Side-chain replacements in a minibinder against an Acidovorax SDR family oxidoreductase

The binder covers a largely nonpolar patch of this Acidovorax SDR family oxidoreductase, formed by helix faces and an adjoining strand and bordered by charged residues. All structures and outcomes here come from computation, and none has been measured.

Target sequence: MHLQGRQRLLAAALMLVSAGMAAAYGPMGVRVNAVNPGATHTERLQSGLQATARMLNISEAEALAQATRKVPLGRLARPEEVADVVLFLASGRASYVTGVVLTMDGAATPMVV

Starting binder, 80 residues: LAEELIAALIAAIEDLLGYSLVEPPSEVPIDDPDFDSVYPFAFEGPDGSVIDVLVLVPRDDDDDDDDDPPPGVVIKTVDA

Predicted starting complex, target first:
């Protein structure tokens, strides 16, 4: 399965869980939302970039640039950036937000409504 | 990947919201064929409000490509 296809299947599963739970729990004053992050800059990703750089005989910086070429923001999110979005959805600042999935992949996978 | 995200989530919820990590309310895995693992976390605020966070690791169909799908995060918030 192509990566983009796997991301759309994951998003669909999260939408079903989020919408279903939000509908079930909403009458109890409980909100349910989901975040679908894209690839994040982690130590595991860094190891994979080192392997790619060796295999293609390019620098690690070039390997990272190749991995982010299709990310309009030009970089991967940090785990802390994903946590910030989760924090917002969990907080009272999002008090009317329930049943949604927030995709934060730097616009790497353009959504089709 | 999930471990670094989980650490960042715990830090943000505890440090910025002032909630405390507590024992999750129950062992209820999400029964969804698209997810291989579910990691539940529960946080309780000073006013007794609760945030449940589920980190969902997508099911992997063998490692025959060079990408891992990122985990999903489901957030359940009990408003006052």
């Amino acid at each position: 399965m192509h990566l983009q296809g796997r991301q759309r299947l994951l998003a669909a599963a999260l939408m079903l869980v989020s919408a279903g739970m939000a509908a079930a729990y909403g009458p109890m004053g409980v909100r349910v939302n989901a975040v679908n992050p894209g690839a994040t800059h982690t130590e595991r990703l860094q190891s994979g970039l080192q392997a790619t750089a060796r295999m293609l005989n390019i620098s690690e910086a070039e390997a990272l640039a190749q991995a982010t070429r299709k990310v309009p923001l030009g970089r991967l999110a940090r785990p802390e950036e994903v946590a910030d979005v989760v924090l917002f959805l969990a907080s009272g600042r999002a008090s009317y937000v329930t049943g949604v999935v927030l995709t934060m992949d730097g616009a790497a996978t353009p959504m089709v409504v | 990947l999930a471990e670094e995200l989980i650490a960042a989530l715990i830090a943000a919820i505890e440090d910025l919201l002032g909630y405390s990590l507590v024992e999750p309310p129950s062992e209820v895995p999400i029964d969804d064929p698209d997810f291989d693992s579910v990691y539940p976390f529960a946080f309780e605020g000073p006013d007794g409000s609760v945030i449940d966070v589920l980190v969902l690791v997508p099911r992997d169909d063998d490692d025959d490509d060079d990408d891992d799908p990122p985990p999903g995060v489901v957030i359940k918030t009990v408003d006052a």

Initially, the binder's first helix lies against the target's Pro79, Val82, Ala83 and Val86, while its fourth strand pairs with the target strand from Arg31 to Val35. Every replacement is in the binder, and each variant is compared with the baseline, the best design up to that point.

With p.Leu9Met, predicted affinity is essentially unchanged. Both side chains reach from the first helix to the target's Ala83 and Val86, suggesting that flexible methionine can stand in for leucine on this nonpolar surface. Leu9 stays.

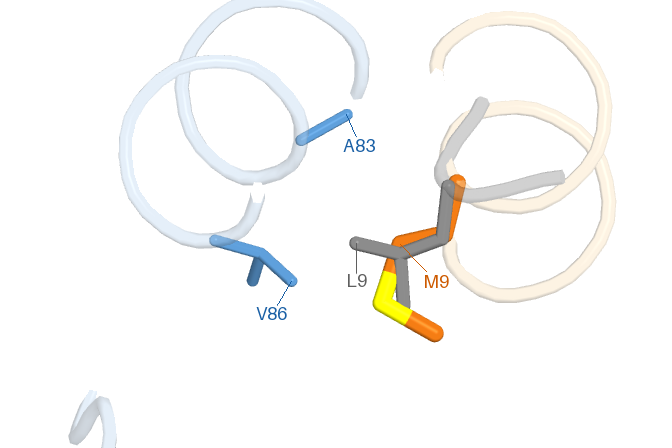
The p.Leu9Met site beside target Ala83 and Val86, with the old side chain gray, the new one orange and target residues blue. Here and below, any dashes link polar atoms that lie close in one sampled model; the description keeps to bonds found in a majority of the models.

The variant p.Leu17Ser/p.Lys76Trp/p.Thr77Lys is strongly disfavored by the calculation and is discarded. In the baseline, loop residue Leu17 touches target Leu87, Lys76 lies on target Tyr25, Val30 and Val32, and Thr77 pairs with the backbone of target Arg31. The variant cannot be placed reliably. Lost nonpolar surface, tryptophan's bulk or a positive charge near Arg31 could each contribute.

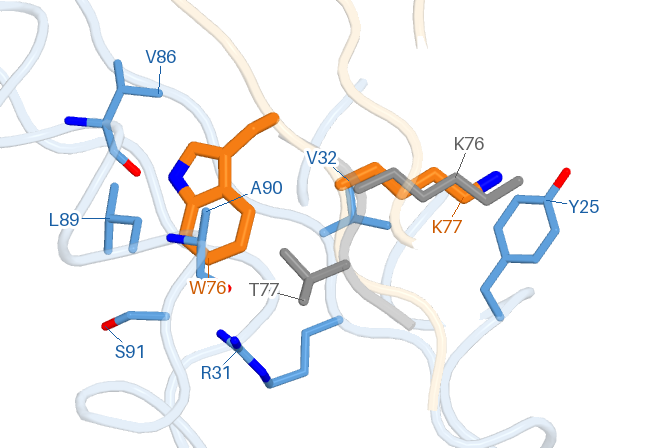
The p.Lys76Trp/p.Thr77Lys replacements laid onto the earlier pose, near target Tyr25, Arg31, Val32 and Ala90.

Predicted affinity falls with p.Pro69Glu/p.Ile75Val/p.Thr77Val, which is not kept. Loop position 69 leaves target Arg6, and the binder shifts. Val75 gives up isoleucine's contacts with target Val86, Leu89 and Ala90, while Val77 pairs with target Val35 instead of Arg31. The altered strand pairing may fit less well, though no single replacement can be blamed.

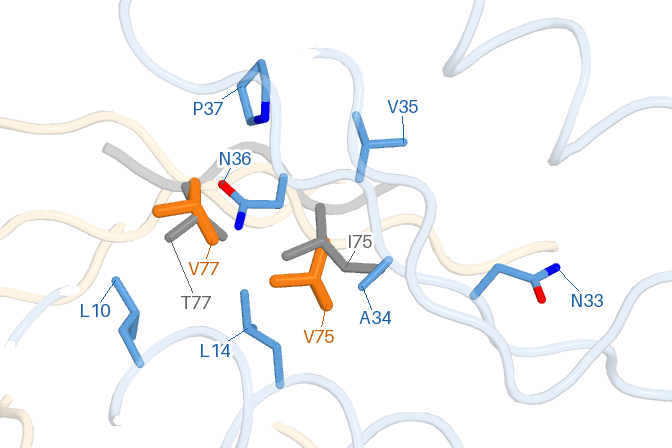
The p.Ile75Val/p.Thr77Val sites, with the old binder laid onto the new pose, near target Leu10, Leu14, Asn33 and Val35.

The replacement p.Leu17Tyr is computed to be favorable and enters the baseline. Like leucine, tyrosine rests on target Leu87, but it also touches and hydrogen-bonds to target Asp84. A ring with a polar tip plausibly suits this boundary between nonpolar and charged surface, although contacts along the binder's first helix also rearrange.

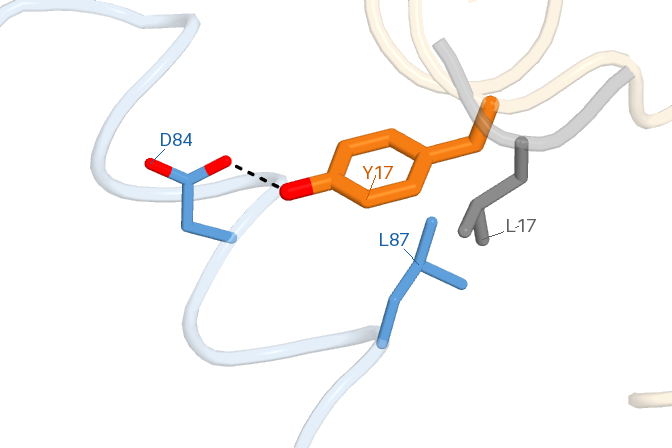
The p.Leu17Tyr site, with the old binder laid onto the new pose, beside target Asp84 and Leu87.

For p.Glu4Ser/p.Arg59Lys, the calculation shows no clear preference, and the baseline stands. In the first helix, serine retains glutamate's hydrogen bonds to target Thr42 and the Arg44 backbone but loses the one to the Glu43 backbone. Loop position 59 loses a backbone hydrogen bond to target Arg6. A small polar residue appears sufficient at position 4.

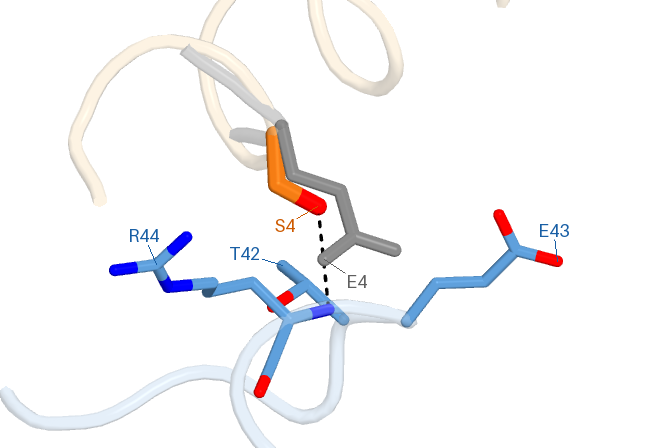
The p.Glu4Ser site beside target Thr42, Glu43 and Arg44.

The replacement p.Phe35Arg is expected to hurt and is dropped. Phenylalanine extends from a loop onto target Ala13 and Leu14, whereas arginine finds no stable partner, and several contacts elsewhere lapse. This nonpolar helix face probably offers little to compensate for burying a charge.

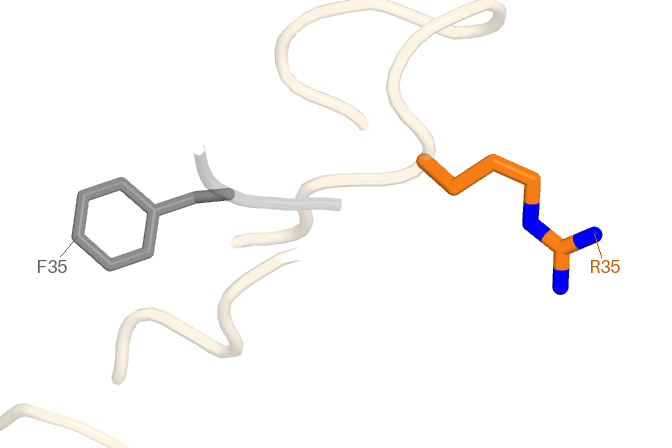
The p.Phe35Arg site, with the old binder laid onto the new pose and no target residue near enough to draw.

Predicted affinity decreases with p.Ile51Leu/p.Asp64Glu/p.Ala80Val, so these are left out. Ile51, in the third strand, sits against target Ala90, while leucine only grazes Ala90 and Leu87. Positions 64 and 80 have no lasting target contact before or after. Isoleucine's branching may fit better here, but its effect is not isolated.

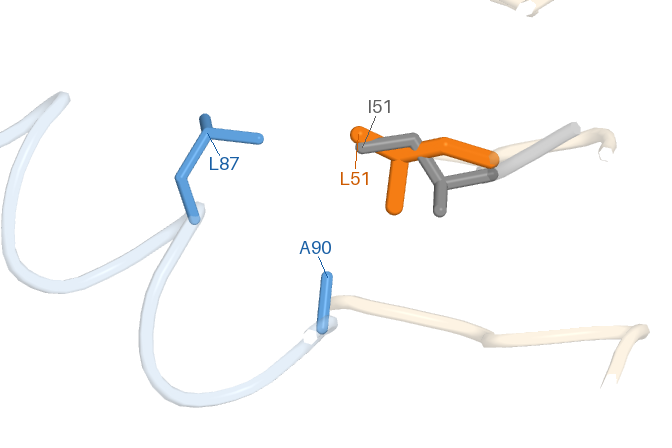
The p.Ile51Leu site near target Leu87 and Ala90.

The variant p.Ala8Ser is computed to be neutral. Either small residue lets the first helix lie against target Pro79, and the added hydroxyl brings no apparent benefit. Ala8 remains.

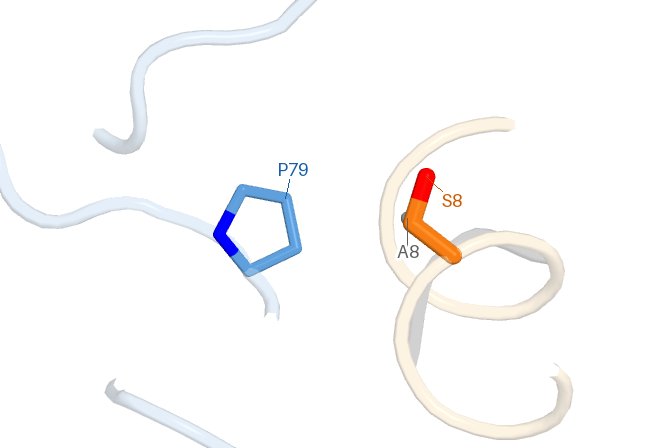
The p.Ala8Ser site beside target Pro79.

With p.Leu16Glu, predicted affinity holds about level, and leucine is retained. This loop residue trades its contact with target Glu80 for a place near the like charge of target Asp84. Solvent may soften the repulsion, and binder Val73 also gains contact with target Val86.

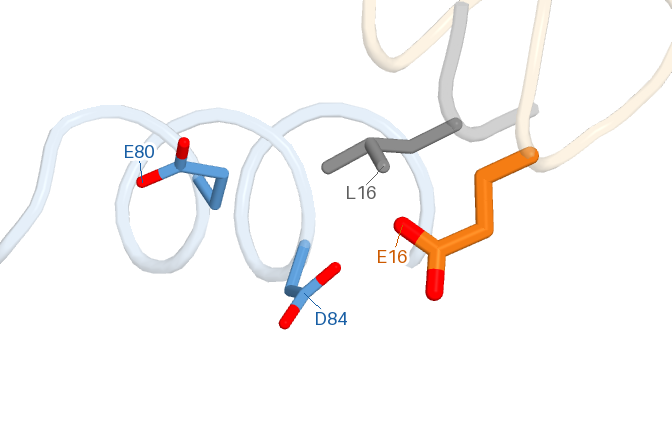
The p.Leu16Glu site near target Glu80 and Asp84.

The replacement p.Ile30Val is neither favored nor disfavored by the calculation and is not adopted. The shorter loop side chain still meets target Val17 but no longer reaches Met21, a contact that seems dispensable.

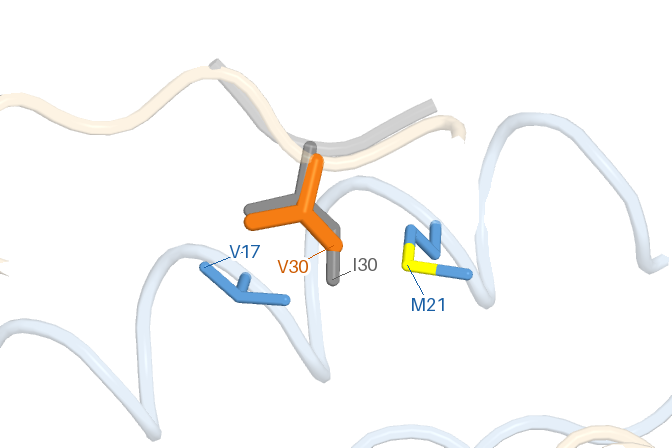
The p.Ile30Val site near target Val17 and Met21.

The pair p.Ile30Leu/p.Gly72Ala is computed to be unfavorable, leaving the baseline as it is. Leucine keeps target Val17 and loses Met21, much as valine does. In the fourth strand, alanine's methyl group meets target Leu14, which glycine only brushes. These contacts do not explain the decline.

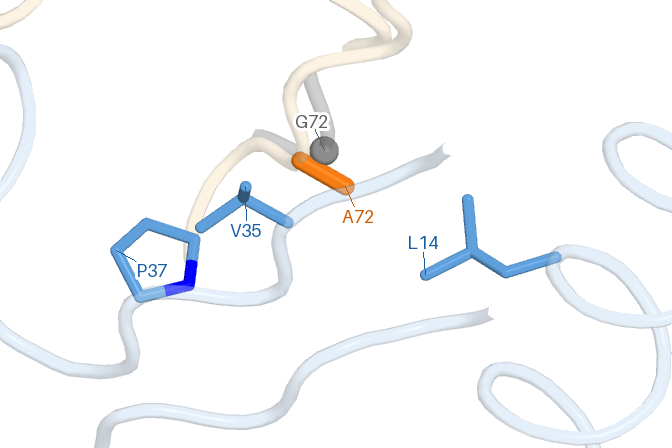
The p.Gly72Ala site near target Leu14, Val35 and Pro37.

Little change in predicted affinity follows p.Asp60Ser. In this baseline the loop aspartate has no persistent target partner, and serine merely skims target Arg6, so removing the charge probably costs little. Asp60 stays.

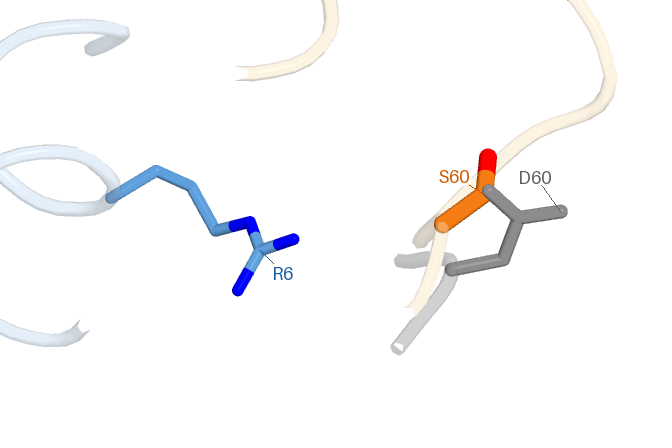
The p.Asp60Ser site near target Arg6.

Predicted affinity rises with p.Leu1Gly/p.Ile30Leu/p.Asp52Glu, and all three join the baseline. Glycine largely gives up the N-terminal contact with target Arg44, Leu30 leaves target Val17 and Met21, and strand position 52 remains without a target partner. Binder Lys76 exchanges target Val30 for Met21. With contacts mostly lost, the gain has no clear explanation, and Leu30 has now appeared in variants with opposite outcomes.

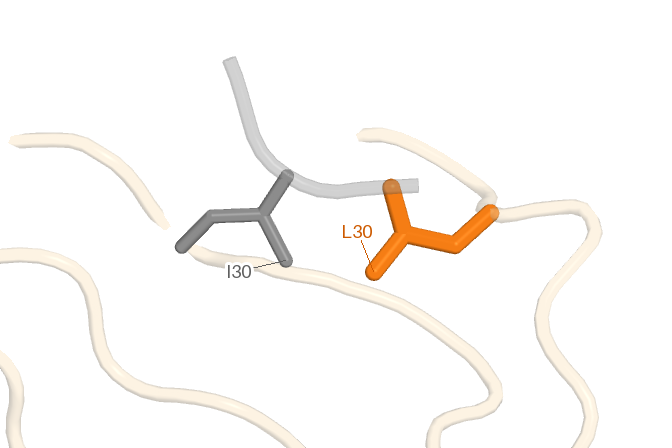
The p.Ile30Leu site, with the old binder laid onto the new pose and no target residue within drawing range.

The combination p.Ala8Val/p.Ile75Tyr is expected to hurt severely and is set aside. Valine still touches target Pro79. Tyr75 preserves the backbone pairing with target Asn33 and the contacts with Val86 and Ala90, but leaves Ala34 and meets Asn33 and Leu89 instead. The large polar ring may crowd a site sized for isoleucine, though valine, which is bulkier than alanine and less suited to helices, could share the cost.

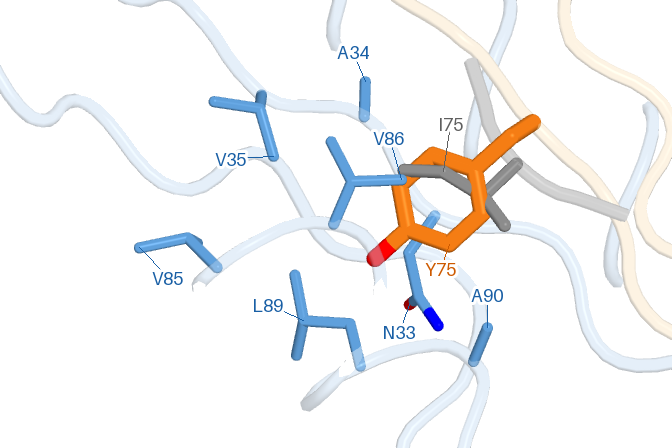
The p.Ile75Tyr site among target Asn33, Ala34, Val86, Leu89 and Ala90.

On its own, p.Gly72Ala leaves predicted affinity about the same and is not carried forward. Alanine again touches target Leu14 more fully than glycine. Because this baseline already contains Leu30, the earlier decline with that pair seems to depend on the surrounding sequence.

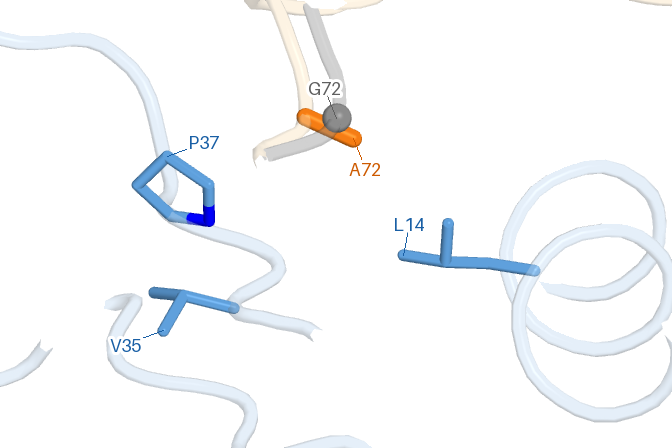
The p.Gly72Ala site beside target Leu14, Val35 and Pro37.

Predicted affinity increases with p.Tyr17Arg/p.Asp68Ile, which becomes the baseline. Position 17 loses its hydrogen bond to target Asp84 and its contact with Leu87, while loop position 68 loses a salt bridge to target Arg44. Neither new side chain holds a target contact, so the cause is unclear. Reducing the binder's considerable negative charge is one possibility.

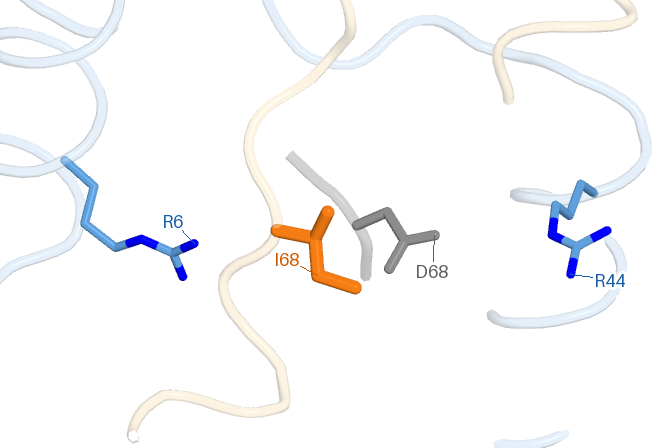
The p.Asp68Ile site near target Arg6 and Arg44.

The best design overall is thus p.Leu1Gly/p.Leu17Arg/p.Ile30Leu/p.Asp52Glu/p.Asp68Ile. The calculation favors it strongly over the start and models its interface with confidence.

Final binder: GAEELIAALIAAIEDLRGYSLVEPPSEVPLDDPDFDSVYPFAFEGPDGSVIEVLVLVPRDDDDDDDDIPPPGVVIKTVDA

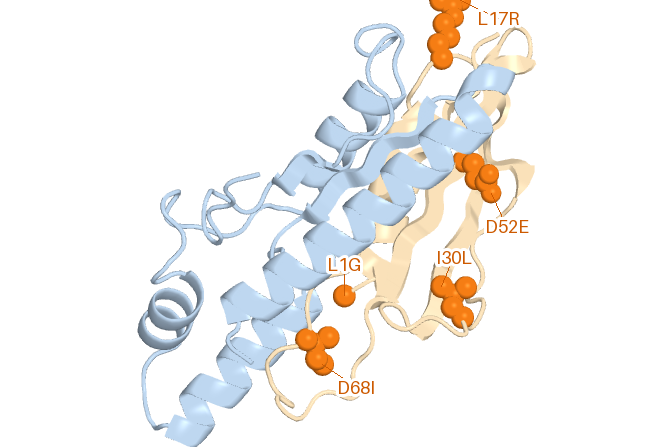
The final complex, with the target pale blue, the binder pale orange and side chains that differ from the start as orange spheres.

The predictions favor a binder that pairs backbone to backbone with target Arg31, Asn33 and Val35, here through Thr77, Ile75 and Val73, with Lys76 lying over target Met21, Tyr25 and Val32. They also favor nonpolar cover for the target's helices: binder Phe35 on Leu10, Ala13 and Leu14, Ile75 on Val86, Ile51 on Ala90, and leucine or methionine at position 9 on Ala83 and Val86. A small residue suits binder position 8 against target Pro79, and glutamate or serine at position 4 can hydrogen-bond to target Thr42.

Peripheral contacts look more negotiable, since the tyrosine at binder position 17 and the salt bridge from position 68 can be surrendered together. The clearest thing to avoid is arginine in place of binder Phe35. Resizing Ile75, swapping Ile51 for leucine, or adding bulk and charge at positions 76 and 77 is also disfavored, although that evidence comes only from combined replacements.